# Reviewing minibinder substitutions against a FadR/GntR family regulator

The target is a FadR/GntR family transcriptional regulator from Mycobacteriales: MALQPVIRRSVPEAVFDQIATDVLSGELPAGSALPSERRLAEVFGVSRPAVREALKRLSAASLVEVRHGGVTTVRDFRRHAGLDLLPQLVFRDGELDAGG

The starting design is a 63-residue minibinder: SNKKRDKLIKALEELREEIKKIAKAIKKTKDEKEKKKLIKKLKKIAEIFKIVKKLLKRMAQQQ

Backbone model:
């Protein structure tokens, strides 16, 4: 019998994936507050440090932000990602600014 | 589940189109300050695009 390592996502990565899926699918809308780290740990059945690491990664990806008072809220990834930029870029590149 | 997957697919296509548009704008932009802003936005959008792709891949593996 040969032992092999179990290849699985880390716990923080699994938490990251679940929250990111809900943010990016719109299940958690922009501006909504996430539950506390303690409550998330209870709901997911994981340690608080694992939740904290997942939230850190979500913040680094600009999917959430920690606001005043420690509450983590969902960012508007469409606005942050610039999905509505193209009309502004055309105007800034001068087609209309050229006196038009 | 299928609803979330479909919404992620839609987000992926929107991000792909935005990446193309920003890359085109970078080629046209003469102002170095504005060009740097566009590159920063492109890097962030590309990061989010990669996250959506990863999530979709993992959803397919769980089925």
């Amino acid at each position: 019998m040969a032992l092999q390592p179990v290849i699985r996502r880390s716990v923080p990565e699994a938490v990251f994936d679940q929250i990111a899926t809900d943010v990016l699918s719109g299940e958690l809308p922009a501006g909504s507050a996430l539950p506390s780290e303690r409550r998330l740990a209870e709901v997911f059945g994981v340690s608080r440090p694992a939740v904290r690491e997942a939230l850190k990664r979500l913040s680094a990806a600009s999917l959430v932000e920690v606001r005043h008072g420690g509450v983590t809220t969902v960012r508007d990834f469409r606005r942050h990602a610039g999905l509505d930029l193209l009309p502004q870029l055309v105007f800034r590149d001068g087609e209309l600014d050229a006196g038009g | 589940s299928n609803k979330k997957r479909d919404k992620l697919i839609k987000a992926l296509e929107e991000l792909r189109e935005e990446i193309k548009k920003i890359a085109k704008a970078i080629k046209k932009t003469k102002d170095e300050k504005e060009k740097k802003k566009l590159i920063k936005k492109l890097k962030k959008i590309a990061e989010i695009f990669k996250i959506v792709k990863k999530l979709l891949k993992r959803m397919a593996q769980q089925q």

The binder presents two helices to the target. Along one target helix, charged Glu13, Asp17 and Asp22 lie beside nonpolar Phe16, Ala20 and Leu24. The site continues across Ala61 to Leu63 and a stretch from Arg75 to Leu89. Structures and changes in binding all come from a predictive model, and none is measured. Every substitution is in the binder.

## E14I

Binder Glu14 forms a salt bridge with target Arg78. E14I is predicted to be indistinguishable from the starting design, which remains the working design. Ile14 finds no lasting partner and the binder repositions, so the bridge seems dispensable here.

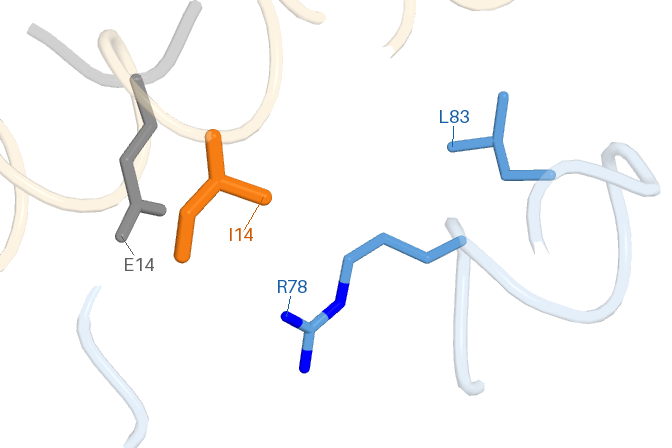
E14I near target Arg78 and Leu83, with the old side chain gray, the new one orange and target residues blue. Each close-up shows one of several predicted models, with close polar atoms joined by dashes; the text goes by what most predictions agree on, which may be fewer bonds.

## K21E, R58K and M59V

Binder Lys21 rests on target Leu86, and Met59 is unengaged. Arg58 lies against target Arg9 and pairs with Glu13 and Asp17. Relative to the working design, this is a poorer predicted binder, and it is dropped. Lys58 keeps the salt bridges but packs less extensively, while Glu21 and Val59 engage nothing. Lost packing at 21 or 58 may be responsible.

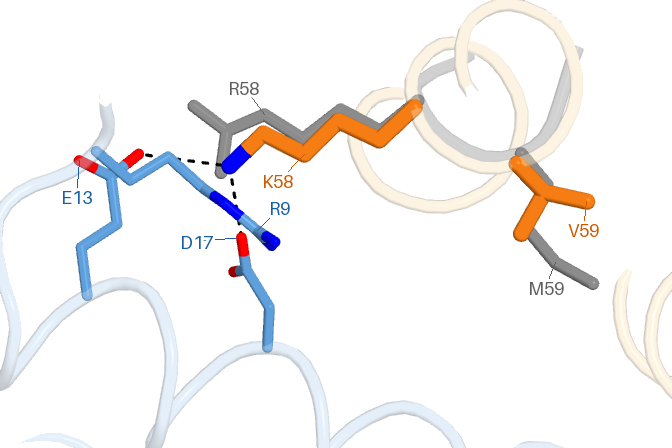
R58K and M59V near target Arg9, Glu13 and Asp17.

## L8V, E34Q and K54F

Binder Leu8 covers target Leu24 and Ser25, Lys54 pairs with target Asp17, and Glu34 is free. After these substitutions, the binder is predicted to hold far more loosely, so they are discarded. Val8 trades Ser25 for Thr21, and neither Gln34 nor Phe54 engages the target. Phenylalanine cannot replace the charge pair with Asp17, a plausible though unisolated cause.

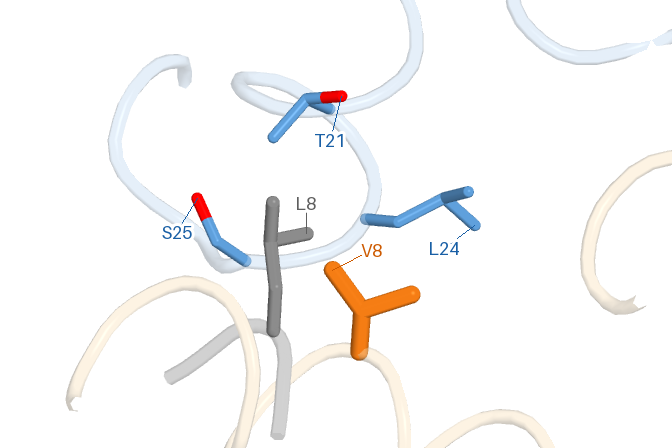
L8V near target Thr21, Leu24 and Ser25.

## E34T

Binder Glu34 has no regular partner on the target. With E34T, the modelled grip neither tightens nor loosens, and the working design stands. Thr34 only grazes target Arg92, suggesting a peripheral position.

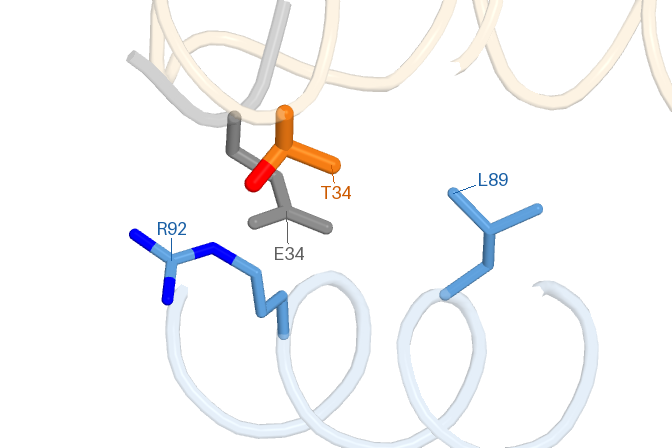
E34T near target Leu89 and Arg92.

## E47V

Binder Glu47 sits against target Ala61. E47V comes out tighter in the prediction and becomes the working design. Val47 keeps that contact as the binder settles differently. Alanine's methyl group offers a carboxylate nothing to pair with, so a small hydrophobic neighbor probably suits it better.

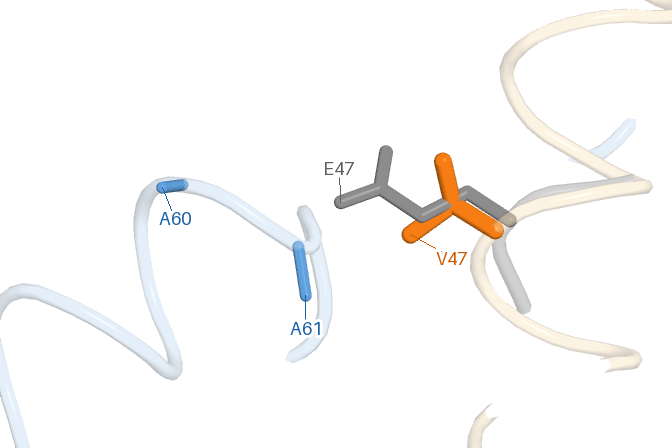
E47V beside target Ala60 and Ala61.

## A11R, I45L, I51L and L55V

Binder Ala11 skims target Leu24 and Arg78, Ile45 meets Ala81, Ile51 meets Phe16, and Leu55 covers Asp17, Ala20 and Thr21. Together, the substitutions make a far poorer predicted binder and are abandoned. The model cannot place this variant reliably, leaving no contacts to interpret. Arg11 might crowd target Arg78, or the reshaped hydrophobic side chains might fit badly.

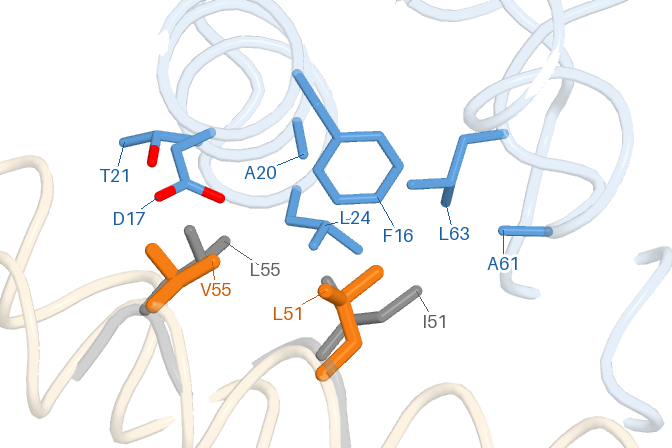
I51L and L55V laid onto the earlier pose, near target Phe16, Asp17, Ala20 and Thr21.

## K4S, I22L, L38T and K54Y

Binder Lys4 pairs with target Asp22 and touches Glu27, while Lys54 pairs with Asp17. Binder Ile22 and, faintly, Leu38 meet target Leu85. The variant is expected to hold much more loosely and is set aside. The binder moves, Ser4 makes only glancing contacts, and Leu22 and Thr38 disengage. Tyr54 hydrogen-bonds to Asp17, but removing positive charge from this acidic face probably costs more than that returns.

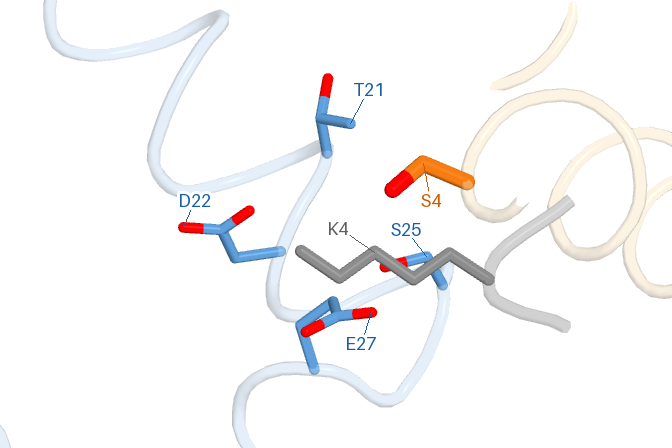
K4S near target Thr21, Asp22, Ser25 and Glu27.

## A11T, K28E, K41H and K44E

Binder Ala11 lightly touches target Leu24 and Arg78, Lys41 brushes Ala81 and Gly82, and Lys44 brushes His80. Binder Lys28 is free. The predicted grip tightens, and all four substitutions join the working design.

In an adjusted pose, Thr11 hydrogen-bonds to target Arg78 and the Leu24 backbone. His41 rests against target His80, Glu44 approaches Ser62 and Arg75, and Glu28 stays free. The new hydrogen bonds and reduced positive charge near an arginine-rich loop could both help, though their shares cannot be separated.

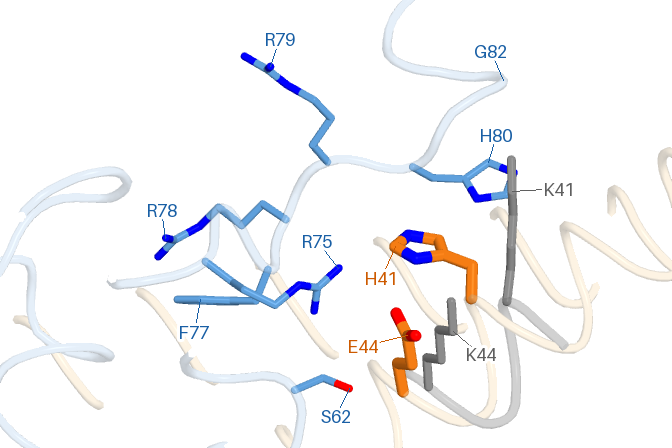
K41H and K44E near target Ser62, Arg75 and His80.

## K21Y, K24R, V47L and I51P

Binder Lys21 and Lys24 are unengaged at this stage, while Val47 meets target Ala61 and Ile51 meets Phe16. The set is predicted to bind far more loosely and is not retained. Tyr21 and Leu47 make only faint contacts, Arg24 reaches target Leu89, and Pro51 leaves Phe16 for Ala61. Proline lacks the backbone hydrogen a helix needs, so distortion could explain why the binder shifts and its Lys54 loses target Asp17.

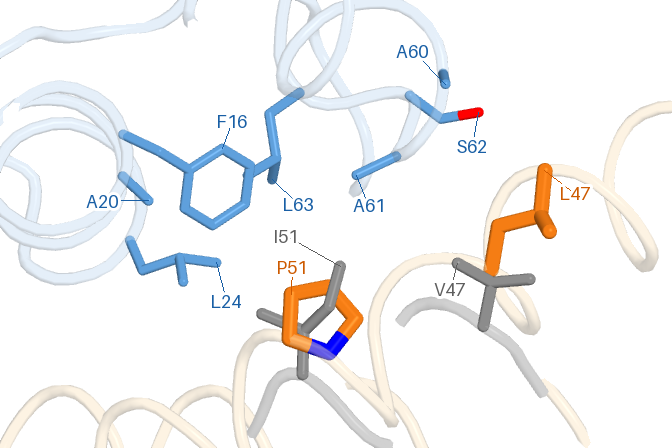
I51P and V47L near target Phe16, Ala61 and Ser62.

## L38R, E44I, I51M and K54F

Binder Leu38 is currently free, Glu44 skims target Ser62 and Arg75, Ile51 meets Phe16, and Lys54 pairs with Asp17. Against the working design, predicted binding is much poorer, and the variant is dropped. The binder relocates, with Ile44 on target Leu83 and Leu86, and Met51 on Leu24 and Leu63. Arg38 and Phe54 find no partner. The new hydrophobic contacts apparently fail to replace those with Phe16 and Asp17.

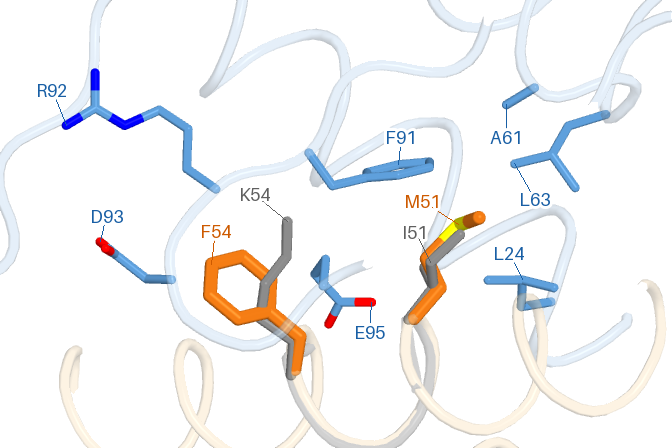
I51M and K54F, with the old binder laid onto the new pose, near target Leu24, Ala61 and Leu63.

## R16E, E18L and K37A

Binder Glu18 just reaches target Leu83, and Arg16 and Lys37 are free. After these substitutions, the binder holds more tightly in the model, making this the working design.

Leu18 lies against target Arg78, probably using the nonpolar stem of its side chain. Ala37 skims target His80 and Gly82, and Glu16 stays free. Elsewhere, binder Leu38 gains target Leu86, His41 hydrogen-bonds to the Phe77 backbone, and Glu44 pairs with Arg75. The benefit may be spread across this patch.

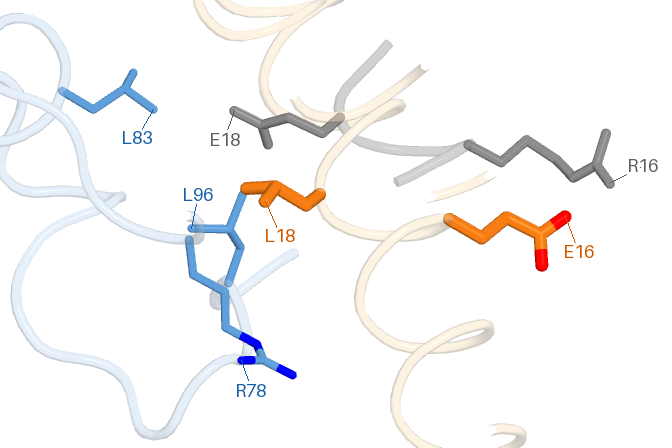
E18L and R16E near target Arg78, Leu83 and Leu96.

## E14A, L15Q and L18A

Binder Glu14 and Leu18 both engage target Arg78, and Leu15 rests on Phe77. The modelled grip loosens greatly, so the working design stays. Ala14 disengages, Gln15 scarcely reaches Phe77, and Ala18 meets target Phe91 as the binder moves. The His41 backbone bond and Glu44 salt bridge disappear too. Since Glu14 was replaceable earlier, losing the leucines is the likelier cause.

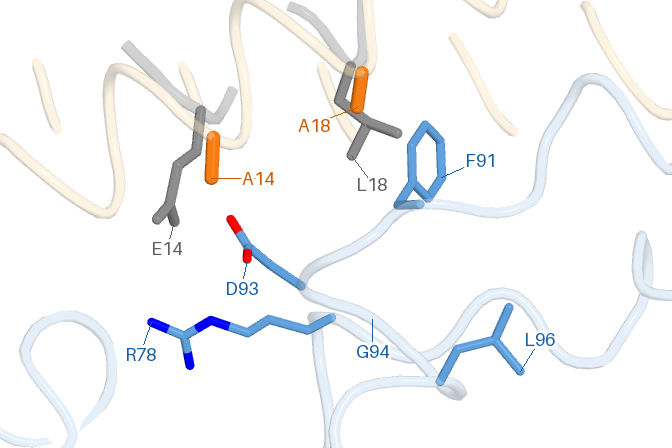
L18A and E14A near target Arg78 and Phe91.

## K7Q, E14H, E17L and I22F

Binder Lys7 touches target Ser25, Glu14 pairs with Arg78, Ile22 grazes Leu83, and Glu17 is free. This combination is predicted to be looser and is not kept. Gln7 retains Ser25, His14 touches Arg78 without a salt bridge, Phe22 meets Leu83, and Leu17 stays free. Binder His41 and Ile45 both lose target Phe77, which may matter, although the contacts do not reveal which substitution is responsible.

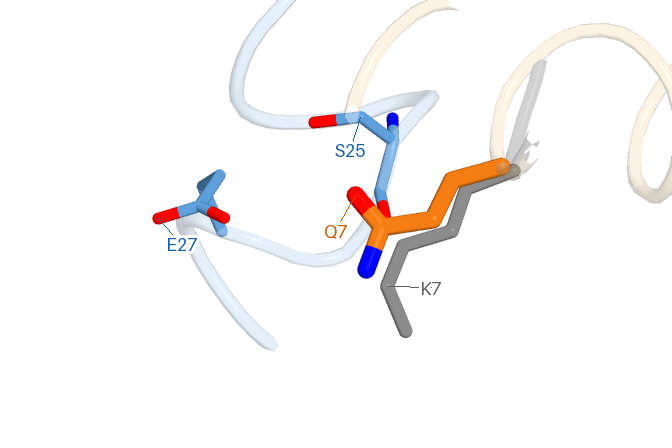
K7Q near target Ser25 and Glu27, with the old binder laid onto the new pose.

## K54E, L55M and R58I

Binder Lys54 pairs with target Asp17, Leu55 covers Asp17 and Ala20, and Arg58 bridges to Glu13 and Asp17. The substitutions make a poorer predicted binder than the working design and are discarded. Met55 spreads over target Ala20, Thr21 and Leu24, but Glu54 disengages and Ile58 merely brushes Arg9. The target's acidic pair loses its positive partners, the most likely explanation.

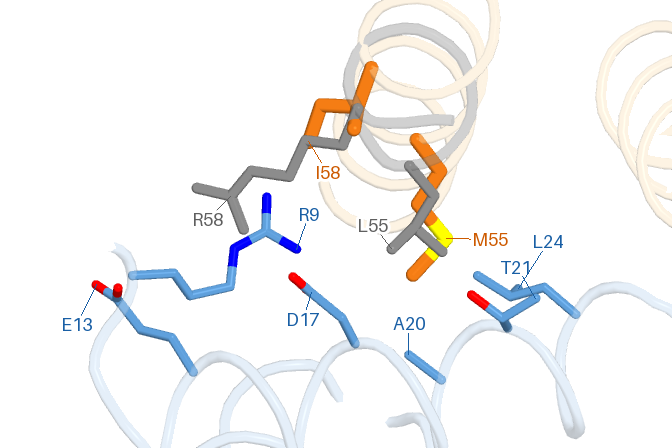
L55M and R58I near target Arg9, Glu13, Asp17, Ala20 and Leu24.

## L18W, K21F, H41L and R58M

Binder Leu18 rests on target Arg78, Lys21 skims Leu89, and Arg58 pairs with Glu13 and Asp17. Binder His41 bonds to the target's Phe77 backbone and touches His80 and Leu83. The variant is expected to hold more loosely and is left behind. Trp18 spans target Phe77, Arg78 and Ala81, Phe21 is free, Leu41 meets Ala81, and Met58 touches Arg9 and Asp17. Added bulk seemingly cannot offset the lost hydrogen bond and salt bridges.

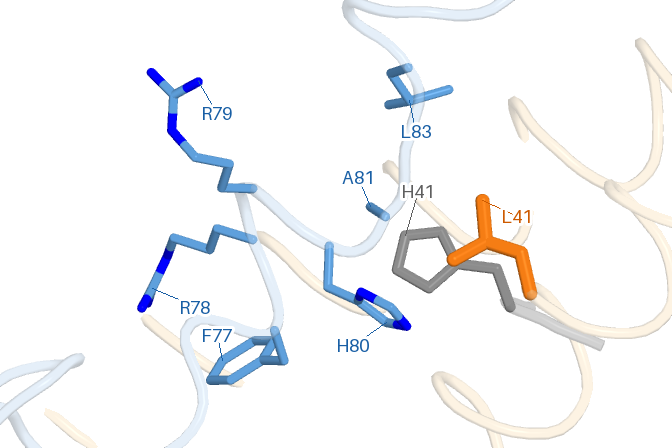
H41L near target Phe77, His80, Ala81 and Leu83.

## L18N

Binder Leu18 lies along target Arg78. With L18N, the predicted grip loosens, so leucine stays. Asn18 only grazes target Leu83, the binder shifts, and its Leu15 and His41 lose Phe77. This lone substitution suggests that hydrophobic packing at 18 steadies the neighboring contacts.

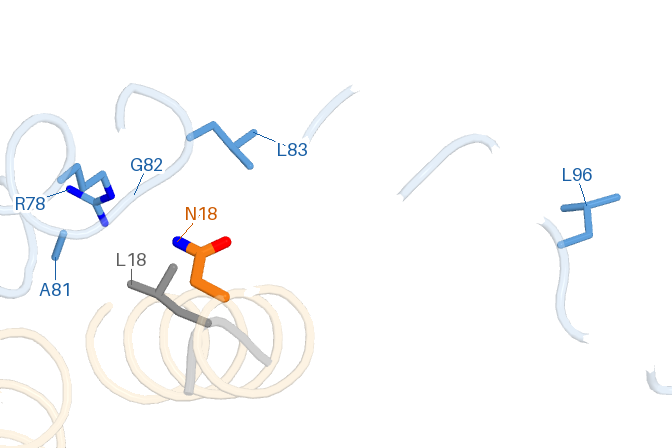
L18N near target Arg78 and Leu83.

## What the predictions favor

The best design carries A11T, R16E, E18L, K28E, K37A, K41H, K44E and E47V. Its interface is confidently modelled, and its predicted binding is far better than the start's: SNKKRDKLIKTLEELEELIKKIAKAIKETKDEKEKKALIKHLKEIAVIFKIVKKLLKRMAQQQ

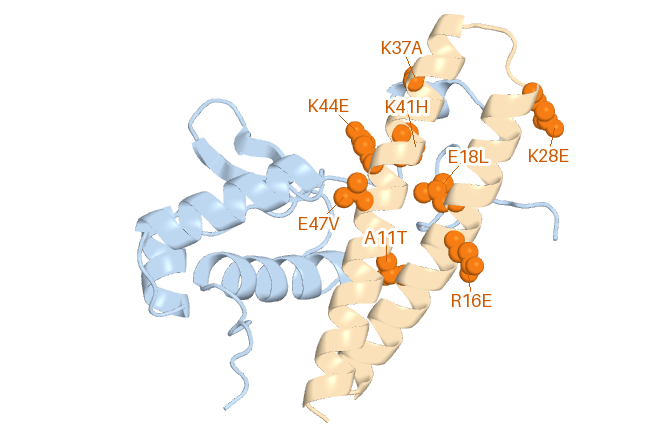
The final complex, with the target pale blue, the binder pale orange and changed side chains as orange spheres.

Along the target's acidic helix, the predictions favor positive binder residues: Lys4 for Asp22, Lys54 for Asp17, and Arg58 for Glu13 and Asp17. Beside them, aliphatic Leu8, Ile51, Val52 and Leu55 cover target Phe16, Ala20 and Leu24, while Thr11 bonds to the Leu24 backbone.

Around target Phe77 and Arg78, they favor hydrophobic binder residues at 15, 18, 45 and 48, with His41 bonding to the backbone, Glu44 facing Arg75 and Leu38 covering Leu83 and Leu86. Single substitutions give the firmest evidence: valine over glutamate at 47, and leucine over asparagine at 18. Positions 14 and 34 each tolerated a lone change early on.

The predictions argue against removing the positive charges at 54 and 58, putting small or polar residues at 15 and 18, and introducing proline at 51. Most of these warnings rest on combined substitutions, so each individual cost remains uncertain.